Tuning a nanobody against ribosomal protein L11 methyltransferase

Target sequence, from the Leeuwenhoekiella enzyme and possibly just one domain of it: MLLLILPNAEVFKTLEARVAALLIPSEFKIDEALKAPILLDDGKELCGEAKINTYLDSLENFTKQWYACRCDMFP

Starting binder, a nanobody of 126 residues: EVQLLESGGGLVQAGDSLRLSCAASGRTDSRYPMGWFRQAPGKEREFVAAISWSGGNTYYADSVKGRFTISRDNAKNTVYLQMNSLKPEDTAIYYCAALRGSYYPYWSGLGLVEYWGQGTQVTVSS

A model of the two together, with the target as the first chain:
């Protein structure tokens, strides 16, 4: 489960859209007291747009490869 | 918790189309990616299709690619499977699923199912 916490929804709309497009469940919160967005992934915390975008690049690539190569392995 | 209920199954002839629906109920702040799975008699349940919460990414098993389309309407909390050019090999119980997963740590449920629907029967005669 991913948790994305944003200082402002309109300013960081692209980050929200990136997370919502993943094949990973997510939750979303606004906290106007924050200076920068935070992404939580089960005990991993990423603070700031640059770090979050780098992490999402890896996530997108991993999940794309996983589903492209392994879709028939699961229910 | 989420409850899933499939509908739209039935008996059709090869070459026909069907549209399955999956209504989600229950309250949650969680945005689940959704999938369809199927189980033919005597076989293991297999993946059919998946869609992100936003609808921006979709994935299909090779056996249905080009024939089936997954979609969703978040305002109605409903996921659809449009099945075209149906074959006898598509005969199965079709299950809607709310997908579970976390990238970190890498083993914590990516590609696994959090909630299953009850299933709907699709039978394709030759």
């Amino acid at each position: 489960m991913l948790l994305l916490i944003l200082p402002n929804a309109e300013v960081f709309k692209t980050l929200e859209a990136r997370v919502a497009a993943l094949l990973i469940p997510s939750e979303f919160k606004i906290d106007e007291a924050l200076k920068a967005p935070i992404l939580l992934d089960d005990g991993k915390e990423l603070c700031g747009e640059a770090k979050i975008n780098t992490y999402l690049d890896s996530l997108e690539n991993f999940t794309k490869q996983w589903y492209a190569c392994r879709c028939d392995m699961f229910p | 918790e989420v409850q899933l209920l499939e509908s739209g199954g039935g008996l059709v002839q090869a070459g026909d189309s069907l549209r399955l629906s999956c209504a989600a109920s229950g309250r949650t702040d969680s945005r689940y990616p959704m999938g369809w799975f199927r189980q033919a008699p005597g076989k293991e349940r297999e993946f059919v299709a998946a869609i992100s919460w936003s609808g921006g990414n979709t994935y299909y098993a090779d056996s249905v690619k080009g024939r089936f389309t997954i979609s969703r309407d978040n305002a109605k909390n409903t996921v659809y499977l449009q099945m075209n050019s149906l074959k006898p090999e598509d005969t199965a119980i079709y299950y809607c699923a709310a997908l579970r997963g976390s990238y970190y740590p890498y083993w914590s449920g990516l590609g696994l199912v959090e909630y299953w629907g009850q299933g709907t029967q699709v039978t394709v005669s030759s």

The site combines helical, strand and loop surfaces of the target. The nanobody's CDR1 loop lies along target residues P25 to F28 and reaches M1 and E16. CDR2 meets target A20, A21 and L23, along with the helix carrying Y67. CDR3 starts out against target F62 and W66 and also reaches D41 and K44. Both chains are numbered sequentially, without an antibody numbering scheme.

All structures and binding effects here are computed, and none has been tested by experiment. Each variant is built from and compared with the parent, meaning the best design up to that point. Mutations are always in the nanobody.

1. What happens when Y32I in CDR1, Y59L in CDR2 and L110A in CDR3 are combined? Prediction: The variant is a poorer predicted binder. I32 gives up the tyrosine's contact with target P25, L59 keeps target L23 and Y67 but loses K64, and A110 no longer holds target F62, T63 or W66. All three side chains shrink, which probably leaves less surface buried, though their separate costs are unknown. The starting design remains the parent.

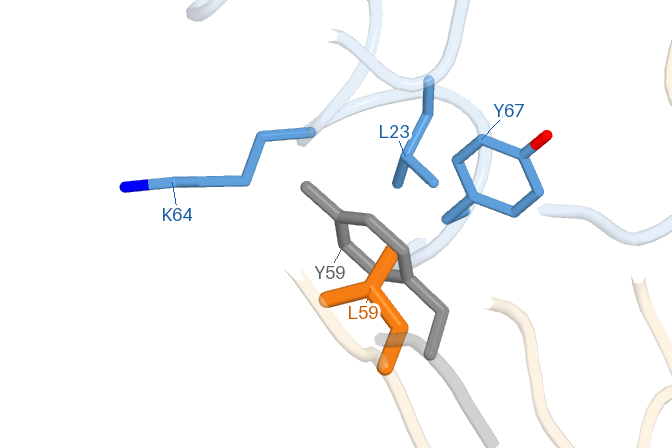
Y59L beside target L23, K64 and Y67, with the old side chain in gray, the new one in orange and target residues in blue. In every panel, a dashed line is a polar contact in that particular model; the text goes by what most predictions agree on, which may be fewer bonds.

2. How does the CDR3 mutation S102R fare? Prediction: It leaves predicted binding about the same. The serine's hydrogen bond to target D41 disappears, and the arginine finds no lasting partner, even though its charge could suit an aspartate. The nanobody settles differently and loses a few other contacts, which suggests that the D41 bond is dispensable. The parent is kept.

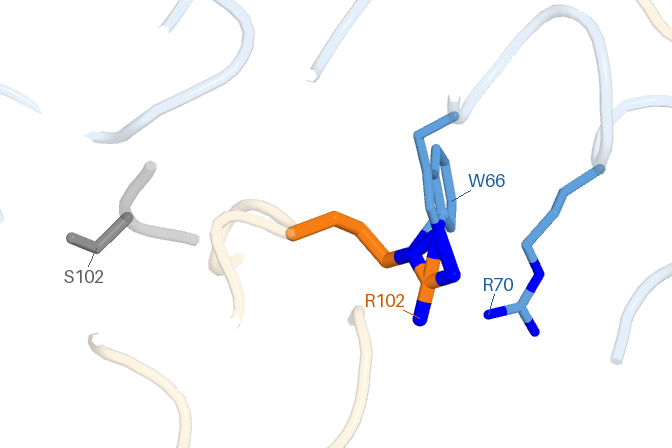
S102R near target W66 and R70, with the parent overlaid on the variant.

3. What does S52N do in CDR2? Prediction: This is a much poorer predicted binder, with no reliable placement on the target. In the parent, S52 rests against target A21 and hydrogen-bonds to its backbone. Asparagine can also donate a hydrogen bond, but it is larger, so a lack of room is the likely problem. Serine stays.

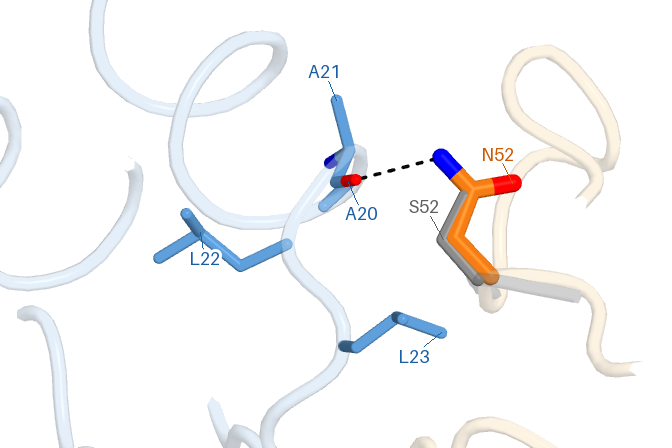
S52N with target A20, A21, L22 and L23.

4. What comes of R31K in CDR1, Y59L in CDR2 and Y103W in CDR3? Prediction: Together they make a poorer predicted binder. K31 keeps the backbone hydrogen bond with target S26 and the contact with F28, but the salt bridge to E16 is gone, perhaps because lysine has a shorter reach. L59 again loses target K64, while W103 retains only F62 of the tyrosine's partners, target Y55, L59 and F62. The nanobody also moves, and no single mutation can be blamed. None is kept.

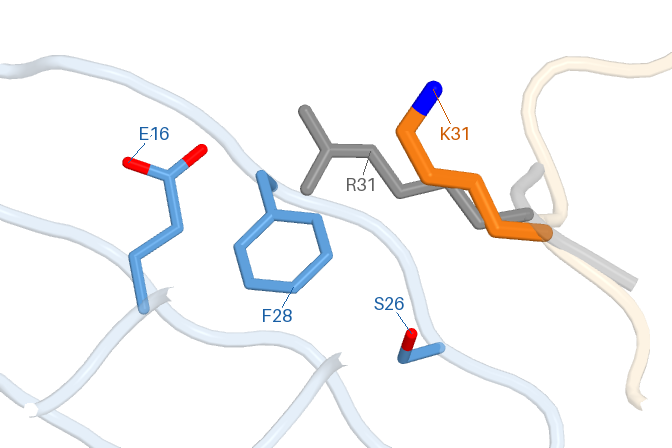
R31K with target E16, S26 and F28.

5. Where does pairing S30D in CDR1 with Y104F in CDR3 lead? Prediction: The result is a poorer predicted binder. F104 preserves the tyrosine's contacts with target D41 and K44, including the backbone hydrogen bond. D30 still touches target M1, but replaces a hydrogen bond to E27 with a negative charge close to that glutamate. Repulsion is a plausible cause, although D30 is not tested alone. The parent stands.

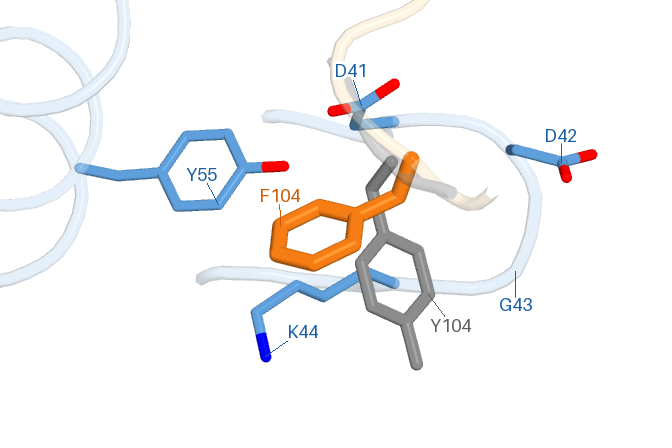
Y104F with target D41 to K44 and Y55.

6. What if two leucines come in, R31L in CDR1 and Y103L in CDR3? Prediction: The pair gives a much poorer predicted binder, and the complex cannot be modeled with confidence. Leucine has no charge to replace the salt bridge between R31 and target E16. It also offers less surface than the Y103 ring, which lies against target Y55, L59 and F62. Either loss could matter, and both mutations are dropped.

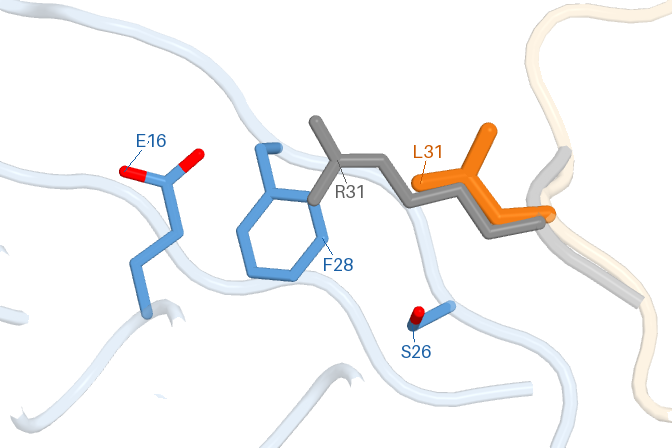
R31L with target E16, S26 and F28.

7. How does the design respond to P105L in CDR3? Prediction: It becomes a poorer predicted binder. The proline only grazes target D42, and the leucine makes no persistent contact. Yet the nanobody repositions: L112 gains target W66, while F37, Y59 and L110 lose target F74, K64 and F62, respectively. Proline restricts the backbone, so it may serve by shaping the loop. P105 is retained.

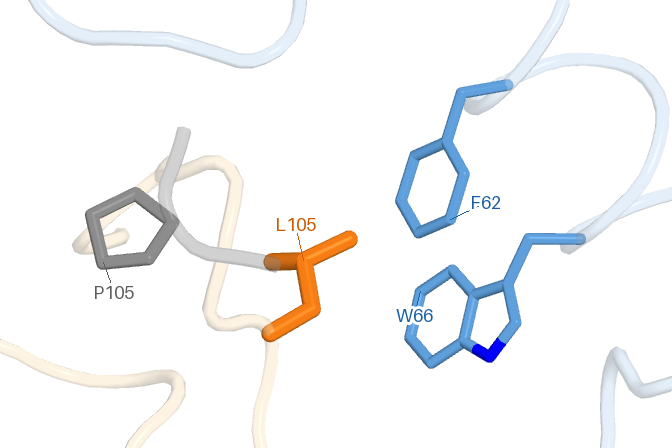
P105L near target F62 and W66, with the parent overlaid on the variant.

8. What is the effect of S30K in CDR1, S52G in CDR2 and L112Y in CDR3? Prediction: A poorer predicted binder results. Y112 gains a contact with target F74, but K30 loses the serine's hydrogen bond to E27 and forms no salt bridge in return. G52, lacking a hydroxyl, gives up the bond to the backbone of target A21, and nearby S54 loses one to A20. These losses may outweigh the new aromatic contact. The parent is unchanged.

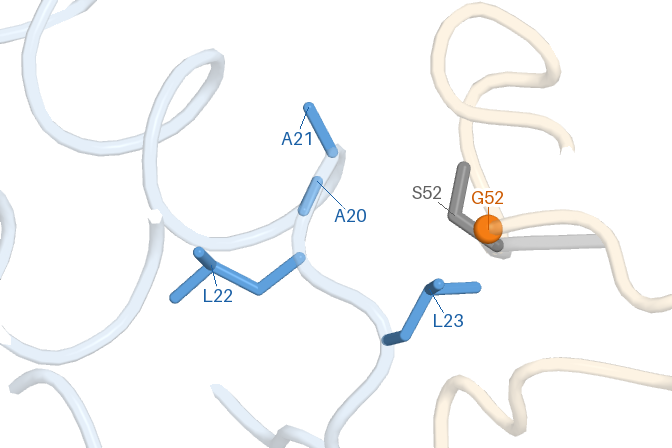
S52G with target A20, A21, L22 and L23.

9. What follows from Y32D in CDR1? Prediction: The variant is a much poorer predicted binder and has no dependable bound arrangement. Y32 lies against target P25, and aromatic rings pair well with the ring of proline. A short, charged aspartate probably cannot cover this nonpolar surface, a contact that the earlier isoleucine also fails to make. Tyrosine stays.

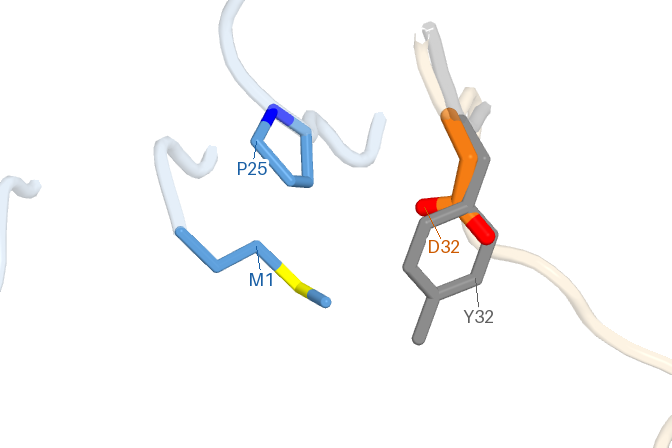
Y32D with target M1 and P25.

10. How does S54M in CDR2 turn out? Prediction: It yields a poorer predicted binder. Methionine extends the contact from target A20 to A17 and A21, and the backbone-to-backbone hydrogen bond with A20 survives. What goes is the serine side chain's own bond to the A20 backbone. That polar bond appears to be worth more here than extra nonpolar contact, and the parent keeps S54.

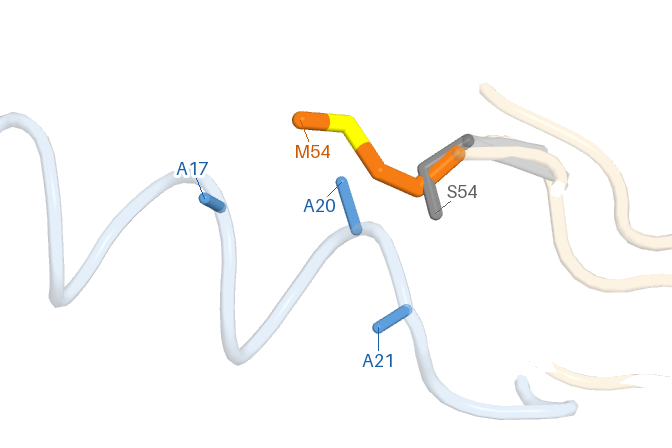
S54M with target A17, A20 and A21.

11. What do R100K and S102M do together in CDR3? Prediction: They produce a better predicted binder. Position 100 only brushes target P25, before and after. M102 trades the serine's bond to target D41 for nonpolar contacts with L23 and W66 and a backbone hydrogen bond with L23. As the nanobody resettles, F47 reaches target W66 and the Y60 backbone bonds to Y67, although S52 loses its bond to A21. The contacts point toward methionine, but the two mutations are not separated. Both enter the new parent.

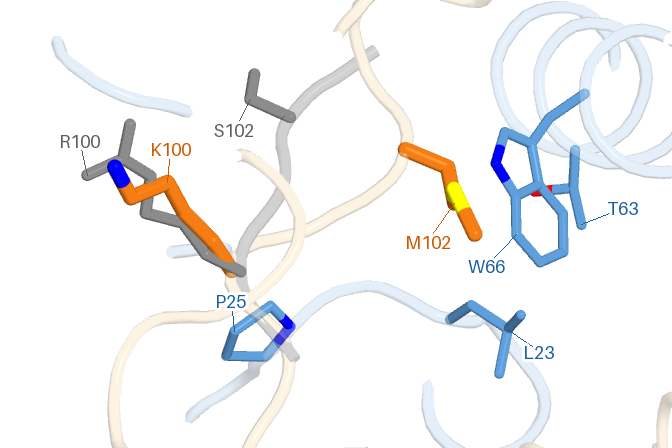
S102M and R100K with target L23, P25, T63 and W66, the parent overlaid on the variant.

12. What does L110P in CDR3 bring? Prediction: This one is a much poorer predicted binder. In the current parent L110 has no stable hold on the target, and neither does the proline. The nanobody nevertheless moves, F47 and M102 both lose target W66, and Y103 loses I24. Proline may force the loop into a shape that pulls other residues away from their partners. The mutation is discarded.

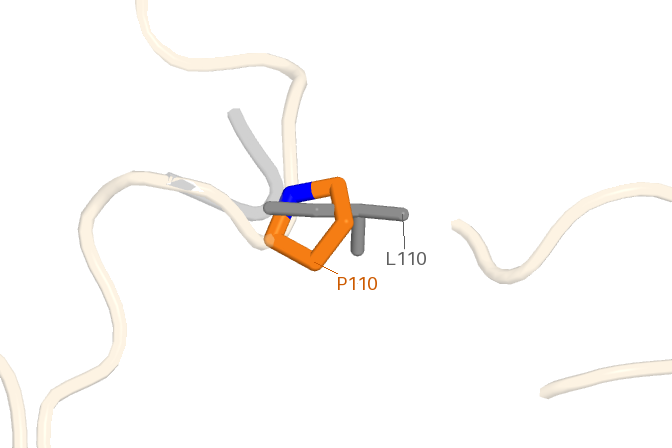
L110P with the parent overlaid on the variant and no target residue near enough to draw.

13. What happens with G111M in CDR3? Prediction: The change makes a better predicted binder. Glycine has no side chain and no regular target contact, whereas methionine reaches target L23 and W66. Its flexible, nonpolar chain probably fills space against this hydrophobic patch, more than making up for Y103 losing target I24. As the only mutation, it can take the credit, and this variant becomes the parent.

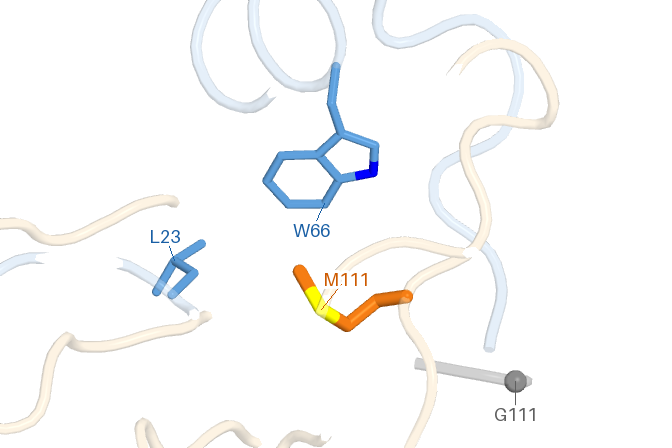
G111M with target L23 and W66, the parent overlaid on the variant.

14. How do S52K in CDR2 and L99F and L110I in CDR3 fare as a set? Prediction: The set gives a much poorer predicted binder, with no trustworthy model of the complex. In this parent, S52 sits against target A21, L99 skims P25 and L110 now contacts F74. A long, charged lysine at 52 fits the crowding suspected with asparagine, but the bulkier F99 or the branching of I110 could also contribute. None is carried forward.

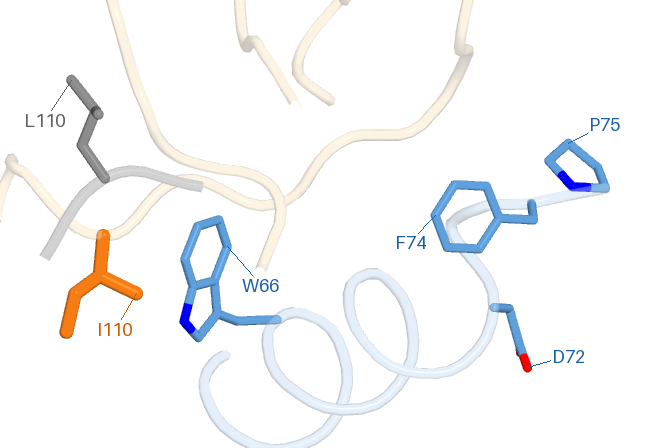
L110I with target W66, D72, F74 and P75.

15. What about S52M in CDR2 with K100V and L110V in CDR3? Prediction: Here the outcome is a much poorer predicted binder, whose position on the target is uncertain. The valines replace residues that lie near target P25 and against F74, so their effects are mixed in. Still, polar, charged and nonpolar enlargements of S52 have now all accompanied this outcome, which suggests a size limit beside target A21. The parent stays.

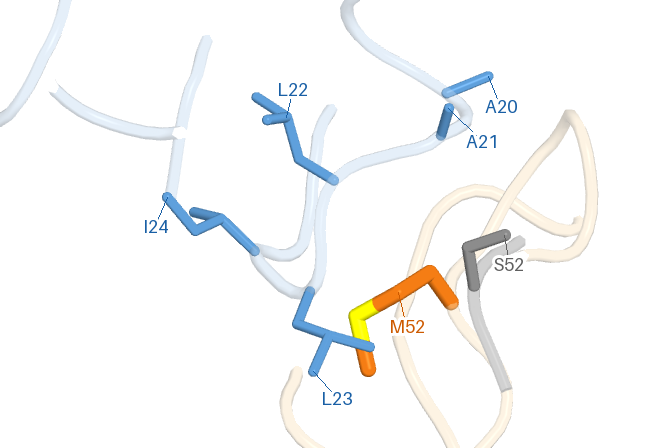
S52M with target A20 to I24, the variant overlaid on the parent.

16. Where do D29S and S30A in CDR1 and G56D in CDR2 take the design? Prediction: The three make a better predicted binder. S29 removes a negative charge from the vicinity of target E27 and hydrogen-bonds to it. A30 gives up its predecessor's bond to E27 but keeps target M1, while D56 makes only a glancing contact with A21. Relief of repulsion is a reasonable explanation, though no mutation is isolated. All three join the parent.

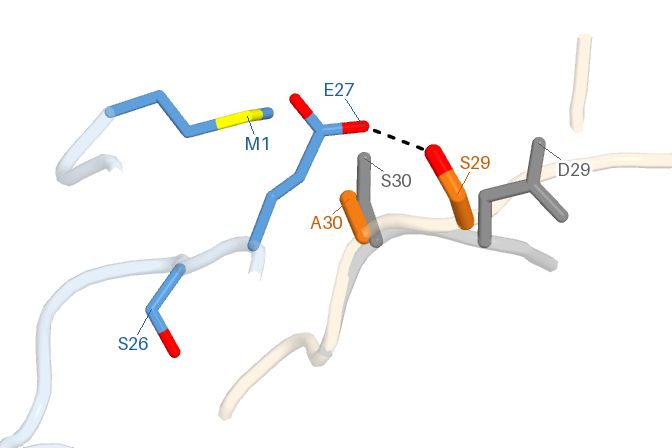
S30A and D29S with target M1, S26 and E27.

17. What results from N57D in CDR2 and Y104L in CDR3? Prediction: The combination is a poorer predicted binder. N57 hydrogen-bonds to the backbone of target A21, and aspartate, which lacks the amide's donor group, loses that bond. Y104 by now lies against target F62, which the smaller leucine hardly reaches. Either weakened contact could account for the decline, and neither mutation is kept.

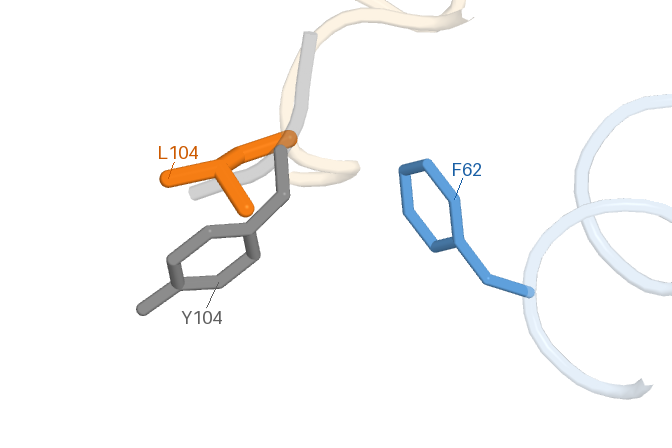
Y104L with target F62.

18. How does A30W in CDR1 compare with the parent? Prediction: Tryptophan gives a much poorer predicted binder. It keeps the alanine's contact with target M1 and adds S26 and E27, so the contacts alone do not explain the result. The broad, rigid ring may be awkward to accommodate beside this polar strand. Alanine is retained.

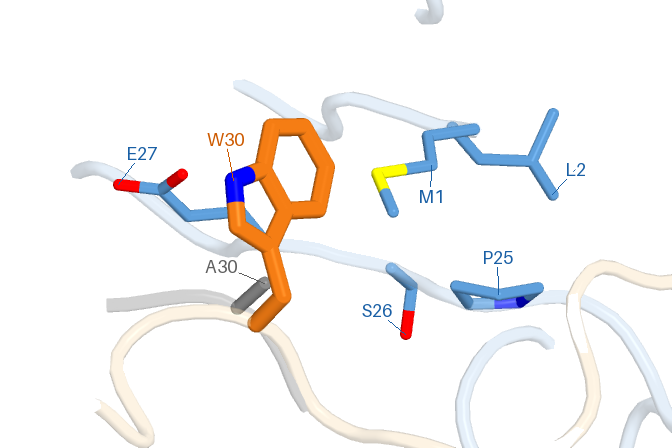
A30W with target M1, L2, P25, S26 and E27.

19. What do A30R in CDR1 and L110F in CDR3 do? Prediction: The variant is about as good a predicted binder as its parent. R30 keeps target M1, adds P25 and forms a salt bridge with E27. F110 meets target D72, whereas the leucine only brushes W66 and F74. These additions bring no net gain, and the two effects may offset each other. A long, flexible side chain can apparently fit at 30, but the parent is kept.

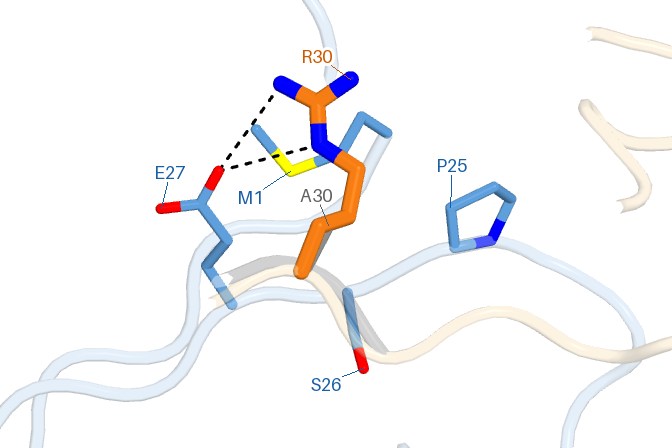
A30R with target M1, P25, S26 and E27.

The best design overall is variant 16, which carries D29S, S30A, G56D, R100K, S102M and G111M. It is a much better predicted binder than the starting nanobody, and its interface is modeled with confidence.

Final sequence: EVQLLESGGGLVQAGDSLRLSCAASGRTSARYPMGWFRQAPGKEREFVAAISWSGDNTYYADSVKGRFTISRDNAKNTVYLQMNSLKPEDTAIYYCAALKGMYYPYWSGLMLVEYWGQGTQVTVSS

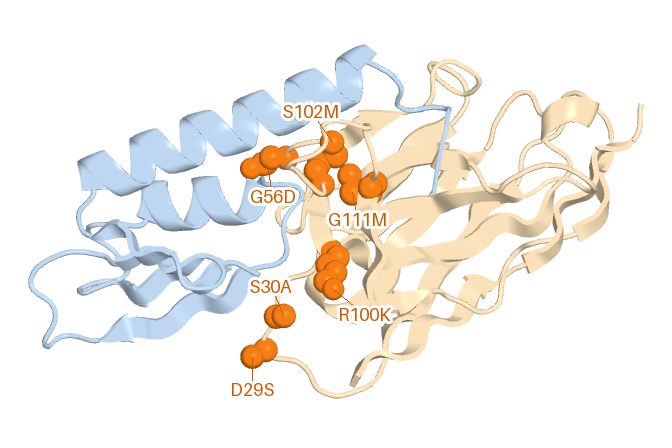
The whole final complex, with the target in pale blue, the nanobody in pale orange and side chains that differ from the start as orange spheres.

For this target, the predictions favor nonpolar coverage of the patch formed by L23, F62 and W66. Methionines at nanobody positions 102 and 111 supply it, with the clearest evidence for 111, and the aromatic F47, Y59 and Y104 add contacts along the same helix. The early bonds to target D41 are absent from the final interface.

Near target A20 and A21, the predictions favor a close fit and hydrogen bonds to the backbone: a small serine at nanobody position 52, a serine hydroxyl at 54 and an asparagine amide at 57. In CDR1, they favor Y32 and P33 against target P25, R31 paired with target E16, and a neutral hydrogen-bonding S29 beside target E27, with alanine sufficient at 30.

The changes to avoid, by these estimates, are larger side chains at nanobody position 52, aspartate at 32, tryptophan at 30 and probably negative charge near target E27. In CDR3, replacing P105 with leucine or putting proline at 110 is also disfavored, since even a residue that scarcely meets the target may position those that do.